# Side-chain swaps in an antibody Fv against EagT6

The target is EagT6 from Pseudomonas aeruginosa: MTLYRLHEADLEIPDAWQDQSINIFKLPASGPAREASFVISRDASQGDAPFADYVARQLENAEKQLPGFKLHKRWDINIHGHAAVLLDYQWQREGRDLMLRQVFIERRPAVLITTLTTTPADLPHHEPAWKQAMQTLVPRPTPS

The starting Fv, numbered sequentially along its heavy (H:) and light (L:) chains, is: VH: EVTLKESGPALVKPTQTLTLTCTFSGFSLDELFIQIGWIRQPPGKALEWLANIDAKDKKHYNPSLKNRLTISKDTSKNQVVLTMTNMDPVDTATYYCARYTIDEDDVWGQGTMVTVSS VL: DIQMTQSPSSLSASVGDRVTITCLASEDLSEGLAWYQQKPGKAPKLLIYAADDLESGVPSRFSGSGSGTDYTLTISSLQPEDFATYYCQQEYTSRGTFGGGTKVEIK

Modelled complex:
Amino acid sequence: MTLYRLHEADLEIPDAWQDQSINIFKLPASGPAREASFVISRDASQGDAPFADYVARQLENAEKQLPGFKLHKRWDINIHGHAAVLLDYQWQREGRDLMLRQVFIERRPAVLITTLTTTPADLPHHEPAWKQAMQTLVPRPTPS
Amino acid sequence: EVTLKESGPALVKPTQTLTLTCTFSGFSLDELFIQIGWIRQPPGKALEWLANIDAKDKKHYNPSLKNRLTISKDTSKNQVVLTMTNMDPVDTATYYCARYTIDEDDVWGQGTMVTVSS
Amino acid sequence: DIQMTQSPSSLSASVGDRVTITCLASEDLSEGLAWYQQKPGKAPKLLIYAADDLESGVPSRFSGSGSGTDYTLTISSLQPEDFATYYCQQEYTSRGTFGGGTKVEIK
């Protein structure tokens, strides 16, 4: 049994339960731009692999599975002492261009992933708020 | 307005250490998703990437030059410094610093000539 | 590290000609490739990113194409201001490697 903390409550859960929590935010429409989404998720599938190999697998999977995939940028960065990788890419969903900005943050027991989803045309309008949110991101220390 | 300016020009003797300073304005290197890099170009030859550094001191070096290069920053002075040891006449080149951001507005300095001769 | 082989190293062309320049990578770039233009005495200027996306303010006569390891820059109708040296750069990793360059000269 492990203490699990939400914003609203604490409870104990069995150690065998896998936390697959997702935080979903809508970024409001801004000028000509439609609303966008910002999603925080967790991925425990890194295991013992080096973080670079984990990220390479995620990029390979995206390339194979996403129609019209185009990589715009890949940056190795650091977020408060955590290794991190930004992937900035485009793909087509049902004929529509989507623009994704993902940051993978190495953290045990799971990689923390933030994903901005918008369109190429709308991205500049959401950029300042997204940058500000990411600038303030501080991963909590992992209990030993 | 974003600007970057390399120190120099410089005349360096073989075996000496080159130190170049990139002084920038119009942005802060303590913001996430900004990098400053150094690129050189020998006269009449191709661009060669040397090193880059980000806001959180993440550094990357060209592997063929890794043992000769050091990149550092002083955010209070808006400066990035490149040090290259054991200079040789083949290192004669124009050296550029450049700022890269996630929003694709690359800004390059004008470059500075470094000449290595006896 | 990813090796970038650019060809030709130089070419001569007349105003109005169609020009193509190729860049081969040692590894699949997933279209993470940029093209730069450099005029004598100037810093390089970004033309194309993500293999085929034009940077703001770049004339539509410039286009990029390709995927995997093979990429092409095309100038559909060469103008006097296009005489320059062109470089590809891989952006698949943070260690952006450049191609050897292609010098485009007036015939």

All structures and outcomes here come from prediction, not measurement.

## H:Phe33 to methionine, H:Ile102 to tyrosine

Methionine in place of H:Phe33, with tyrosine in place of H:Ile102, appears inconsequential for predicted binding. Neither this design nor the start docks convincingly, so there are no contacts to interpret. The start remains the baseline.

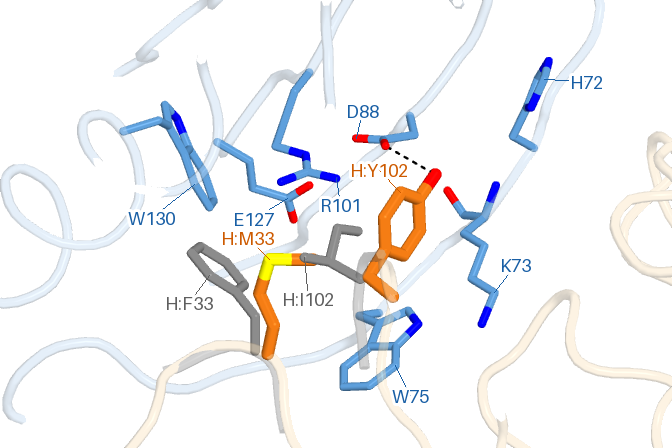
H:Met33 and H:Tyr102 near target Lys73, Trp75 and Trp130, with old side chains gray, new ones orange and target residues blue. The close-ups each come from a single predicted structure, whose polar contacts are dashed; the text counts only contacts that most of the models share.

## H:Ile102 to leucine

Leucine in place of H:Ile102 is predicted to leave the Fv better able to bind, and becomes the baseline. A defined pose emerges, with the leucine against target Lys73, Trp75, Leu86, Arg101 and Trp130, and its backbone hydrogen-bonded to Arg101. Isoleucine is similarly hydrophobic, so leucine's shape probably makes the difference in this CDR-H3 position.

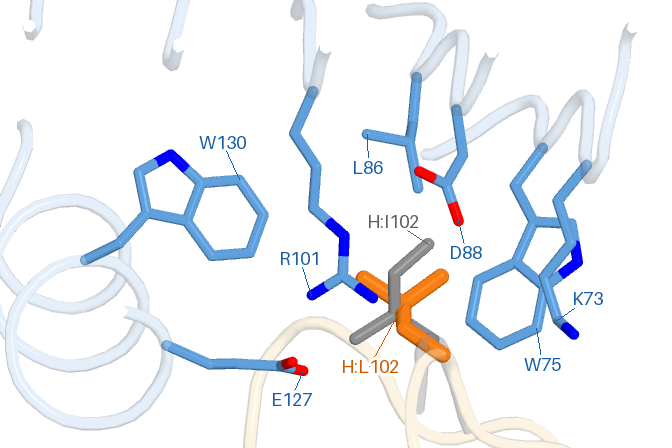
H:Leu102 among target Trp75, Leu86, Arg101 and Trp130.

## H:Asp54 to glutamine, H:Thr101 to alanine

Computationally, glutamine in place of H:Asp54 plus alanine in place of H:Thr101 binds slightly better than the baseline, and both are kept. In CDR-H2, the aspartate only grazes the target, whereas glutamine hydrogen-bonds to its Asp76 backbone and rests on Ile77. Position 101 stays marginal, and H:Leu102 loses its bond to target Arg101. Neither swap can be credited separately.

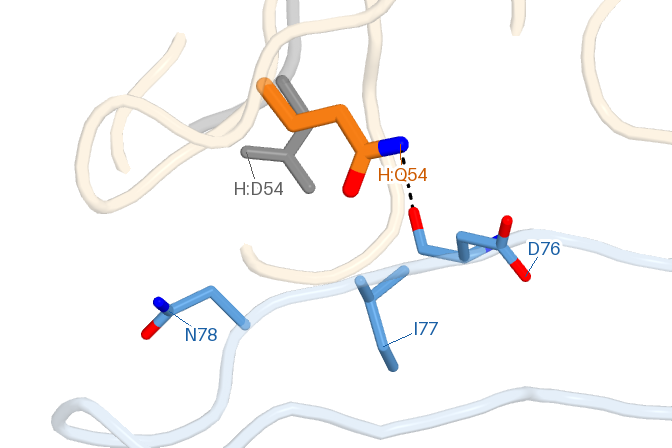
H:Gln54 beside target Asp76, Ile77 and Asn78.

## H:Gln35 to glycine, L:Tyr92 to phenylalanine

Glycine in place of H:Gln35, with phenylalanine in place of L:Tyr92, makes predicted binding inferior to the baseline. Glycine gives up most of glutamine's packing against target Trp75, while either ring at 92 meets target Leu59 and Leu71. The lost packing may matter, though the pairing leaves that open. Both are dropped.

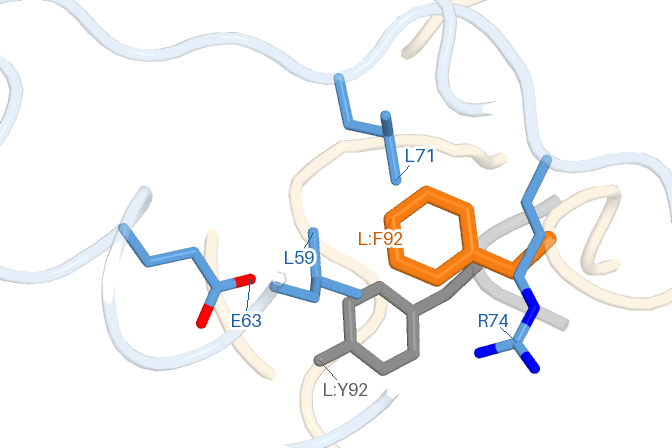
L:Phe92 near target Leu59 and Leu71.

## L:Glu31 to aspartate

Aspartate in place of L:Glu31 is modelled as a slightly better binder and carries forward. Either acid only brushes target Lys70 and Leu71, so the benefit may be indirect: L:Asp53 and L:Tyr92 gain hydrogen bonds to target His72 and Arg74, respectively, and L:Asp28 escapes the like charge of target Glu63.

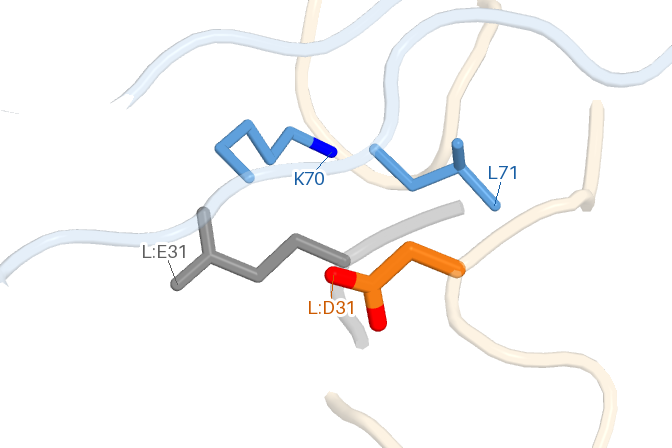
L:Asp31 beside target Lys70 and Leu71.

## H:Tyr100 to phenylalanine

Phenylalanine in place of H:Tyr100 appears detrimental to predicted binding, so the baseline stands. Both rings merely skim target Trp75. The cost may lie elsewhere: although some contacts form, H:Leu32 and H:Phe33 leave target Ile79 and Ile77, and H:Leu102 loses its backbone bond to target Lys73.

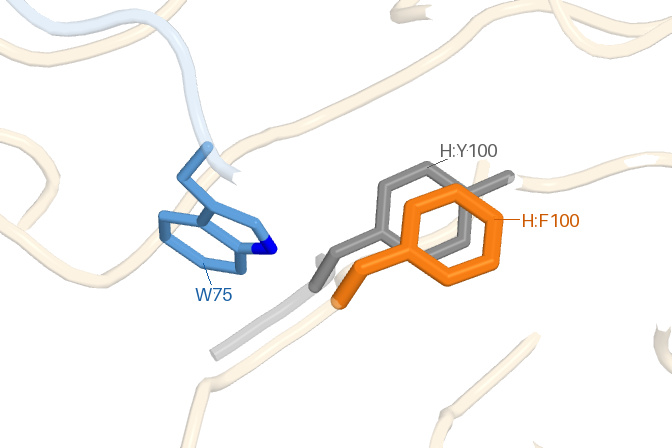
H:Phe100 near target Trp75.

## L:Ala50 to threonine

Threonine in place of L:Ala50 is expected to leave the Fv less able to bind, and is dropped. This CDR-L2 alanine lies against target His72, its backbone hydrogen-bonded to target Lys70. Threonine touches both but loses the bond, perhaps because its branched side chain holds the backbone away.

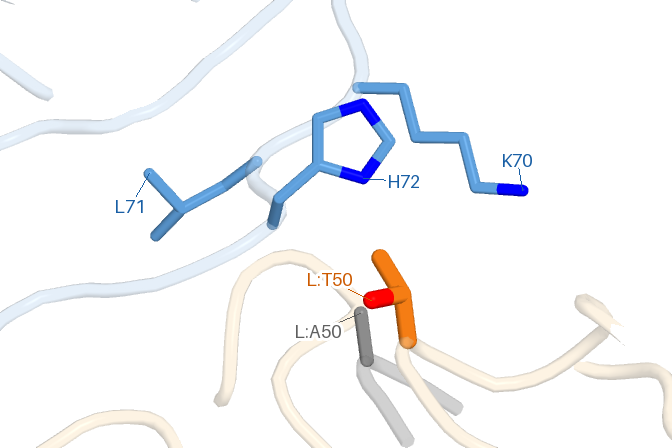
L:Thr50 beside target Lys70, Leu71 and His72.

## L:Ser94 to asparagine

Computationally, the design with asparagine in place of L:Ser94 binds slightly more favorably, and becomes the baseline. Neither residue holds a consistent target contact from this CDR-L3 position, so the contacts do not explain the gain.

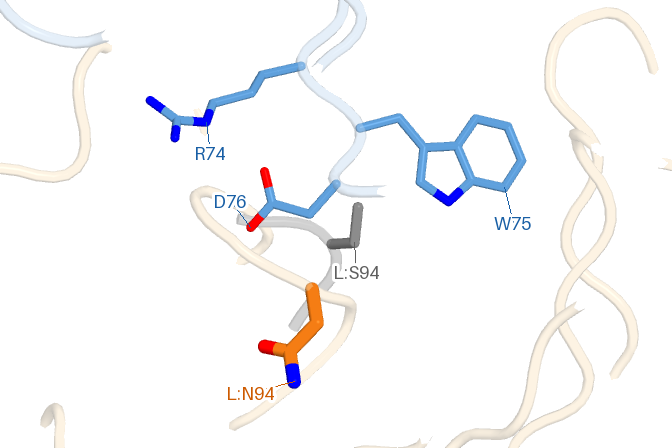
L:Asn94 with target Arg74, Trp75 and Asp76.

## L:Tyr92 to phenylalanine

Phenylalanine in place of L:Tyr92, now alone, puts predicted binding on par with the baseline, and is not kept. Tyrosine packs against and hydrogen-bonds to target Arg74. Phenylalanine preserves the packing, bonds through its backbone and reaches target Leu59, suggesting the hydroxyl is dispensable.

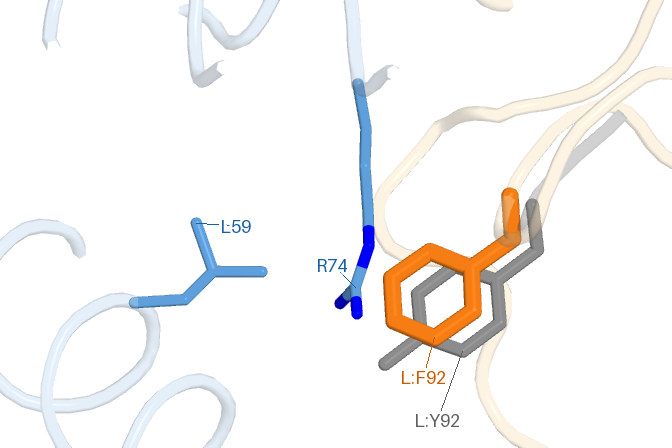
L:Phe92 with target Leu59 and Arg74.

## H:Gln35 to glycine, L:Asp53 to lysine

Glycine in place of H:Gln35, with lysine in place of L:Asp53, is predicted to be a neutral change. Glycine abandons target Trp75. Lysine trades a hydrogen bond to target His72 for one to Gln90, while approaching the target's like-charged Lys70. Gains and losses may cancel, and the baseline stands.

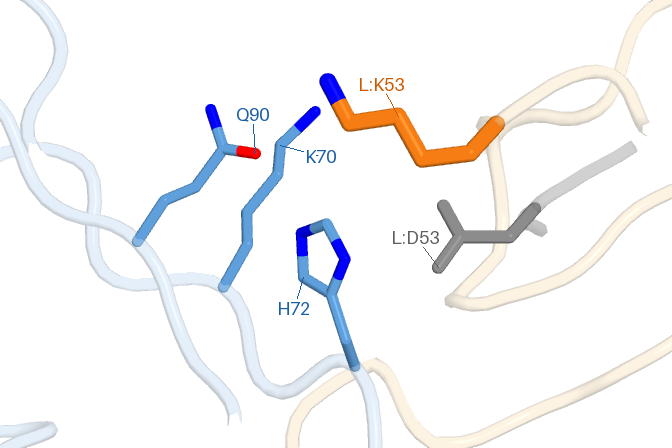
L:Lys53 near target Lys70, His72 and Gln90.

## H:Glu31 to threonine, H:Gln35 to glycine

Threonine in place of H:Glu31, with glycine in place of H:Gln35, appears detrimental to modelled binding. Position 31 hardly reaches target Gln135 either way. Position 35 again loses target Trp75, and backbone bonds to target Lys70 and Lys73 disappear, suggesting a wider loosening. Neither CDR-H1 swap is kept.

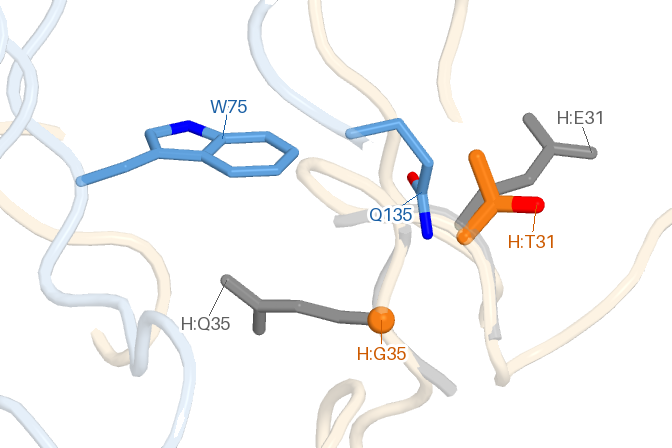
H:Thr31 and H:Gly35 with target Trp75 and Gln135.

## H:Lys56 to tyrosine

Tyrosine in place of H:Lys56 is predicted to leave the Fv better able to bind, and joins the baseline. Lysine contacts only target Asn78. Tyrosine extends across Ile79 and His80 as well, hydrogen-bonding to the histidine. A broad ring with a polar tip plausibly suits this stretch, where the target's strand becomes a loop.

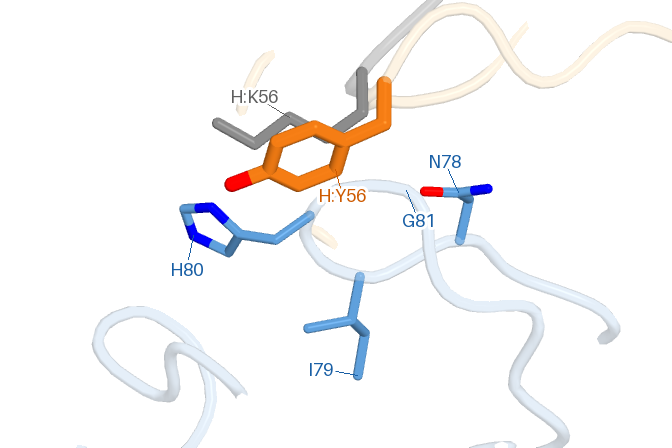
H:Tyr56 beside target Asn78, Ile79 and His80.

## L:Asp52 to tryptophan, L:Asp53 to glutamate

Computationally, tryptophan in place of L:Asp52 plus glutamate in place of L:Asp53 binds comparably to the baseline, which stays. The salt bridge from 52 to target Lys70 and the hydrogen bond from 53 to target His72 vanish, and neither newcomer engages steadily. New contacts between L:Ser30 and target Leu71 may compensate.

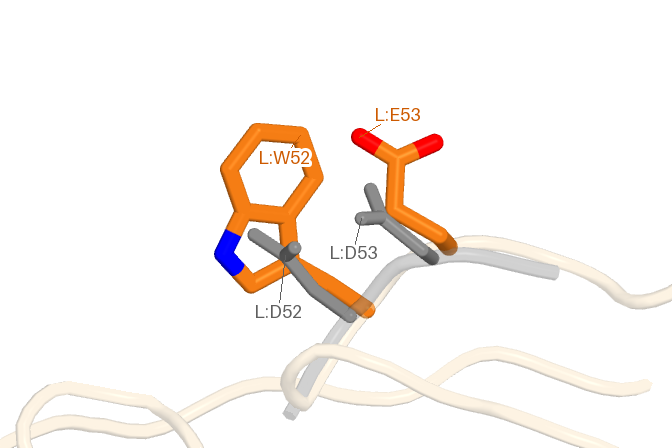
L:Trp52 and L:Glu53, with the old binder overlaid on the new pose and no target residue close enough to draw.

## H:Ala101 to leucine

Leucine in place of H:Ala101 makes expected binding inferior to the baseline, and is dropped. Alanine scarcely meets target Trp75. Leucine gains a backbone bond to target Lys73, but H:Leu102 loses its own, and H:Asp103 loses its salt bridges to target Lys73 and Arg101. The added bulk probably displaces the loop.

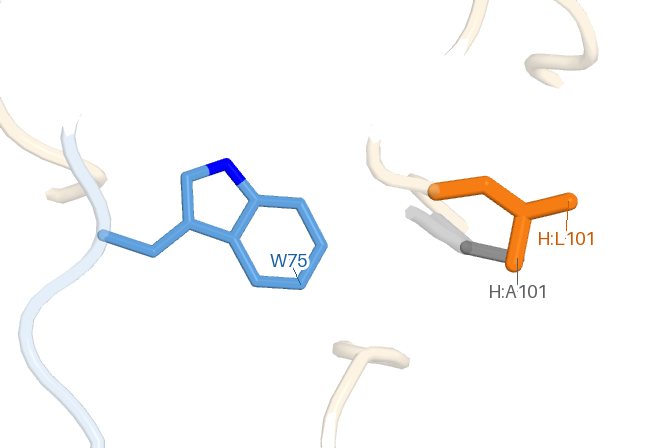
H:Leu101 near target Trp75.

## H:Lys58 to asparagine, H:Ala101 to valine

Asparagine in place of H:Lys58, with valine in place of H:Ala101, is modelled as a worse binder, and neither is kept. Asparagine retains lysine's packing against target Ile77 and Asn78 and bonds to the Asp76 backbone. Valine makes little contact, while H:Leu102 and H:Asp103 lose their bonds to target Lys73. Bulk at 101 is again a suspect, though not isolated here.

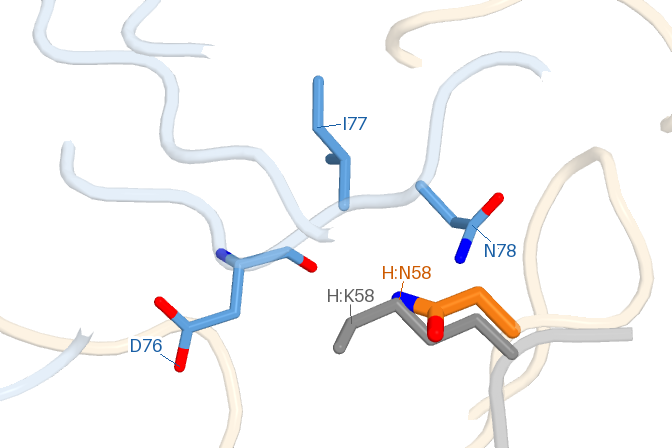
H:Asn58 beside target Asp76, Ile77 and Asn78.

## H:Tyr100 and L:Tyr92 to phenylalanine

Phenylalanine in place of both H:Tyr100 and L:Tyr92 appears slightly beneficial to predicted binding, and both carry forward. Position 100 still only skims target Trp75. L:Phe92 gives up the hydrogen bond to target Arg74 but lies along the strand from Leu71 through Arg74. In earlier baselines these swaps are individually worse and neutral, respectively, so their value seems to depend on context.

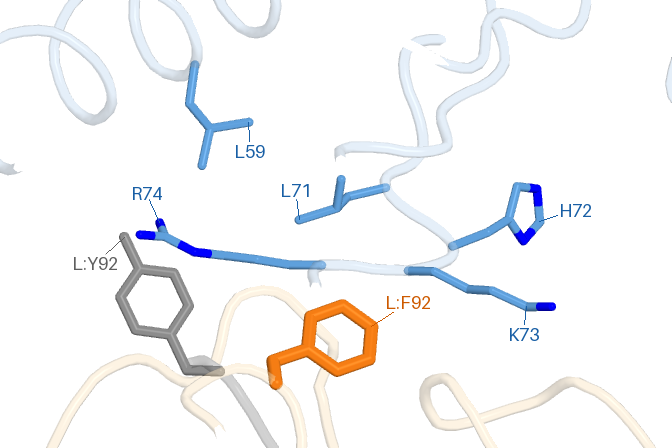
L:Phe92 with target Leu71, His72, Lys73 and Arg74.

## H:Gln35 to methionine, H:Asp103 to lysine

Methionine in place of H:Gln35, with lysine in place of H:Asp103, is expected to leave the Fv less able to bind, so the baseline stands. Methionine preserves the packing against target Trp75. Lysine forfeits aspartate's salt bridges to target Lys73 and Arg101 and hardly reaches the neighboring Glu127. Charge reversal is the likelier cause, although methionine could contribute.

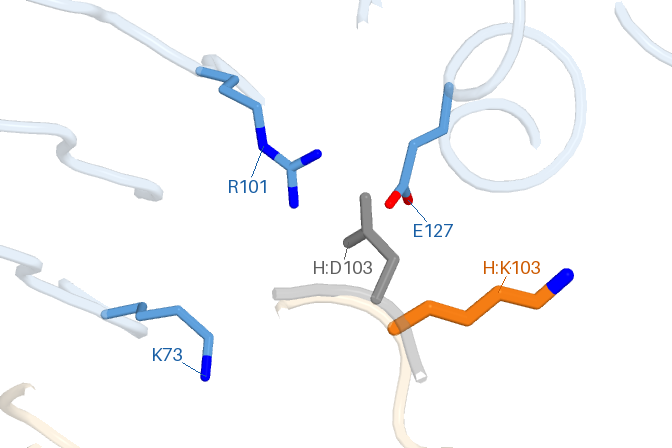
H:Lys103 near target Lys73, Arg101 and Glu127.

## The accumulated swaps

The best design carries H:Gln54, H:Tyr56, H:Phe100, H:Ala101, H:Leu102, L:Asp31, L:Phe92 and L:Asn94. It has a confidently modelled interface and is predicted to bind far better than the start.

Its sequence is: VH: EVTLKESGPALVKPTQTLTLTCTFSGFSLDELFIQIGWIRQPPGKALEWLANIQAYDKKHYNPSLKNRLTISKDTSKNQVVLTMTNMDPVDTATYYCARFALDEDDVWGQGTMVTVSS VL: DIQMTQSPSSLSASVGDRVTITCLASEDLSDGLAWYQQKPGKAPKLLIYAADDLESGVPSRFSGSGSGTDYTLTISSLQPEDFATYYCQQEFTNRGTFGGGTKVEIK

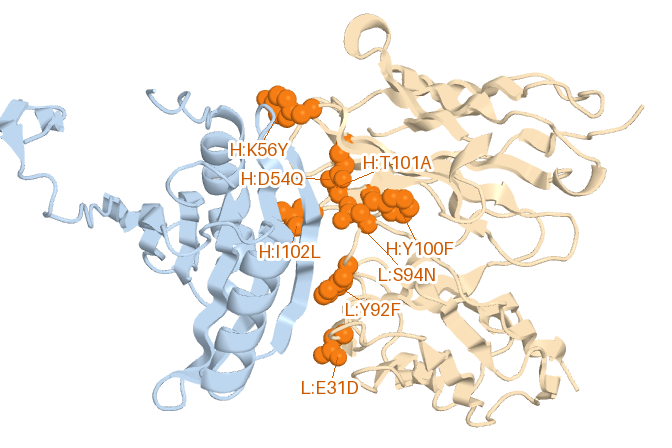
The final complex, with the target pale blue, the binder pale orange and side chains that differ from the start as orange spheres.

## What EagT6 wants from a binder

The predictions favor a binder that follows the target from Lys70 to His80, anchored by leucine at H:102 against target Trp75, Leu86 and Trp130. Beside that anchor they prefer a small residue at H:101 and an acid at H:103, facing target Lys73 and Arg101.

Further along, they favor tyrosine at H:56 for the target's His80 loop. The best model also sets H:Gln35 against target Trp75, H:Gln54 on the target's Asp76 backbone, and hydrophobic H:Leu32 and H:Phe33 against target Ile79 and Ile77. The light chain supplies a small L:Ala50, an aromatic ring at L:92 and acids around target Lys70 and His72, though those at L:52 and L:53 seem replaceable.

The predictions disfavor added bulk at H:101 or L:50. Lysine at H:103 and glycine at H:35 also look unpromising, although both appear only in paired swaps.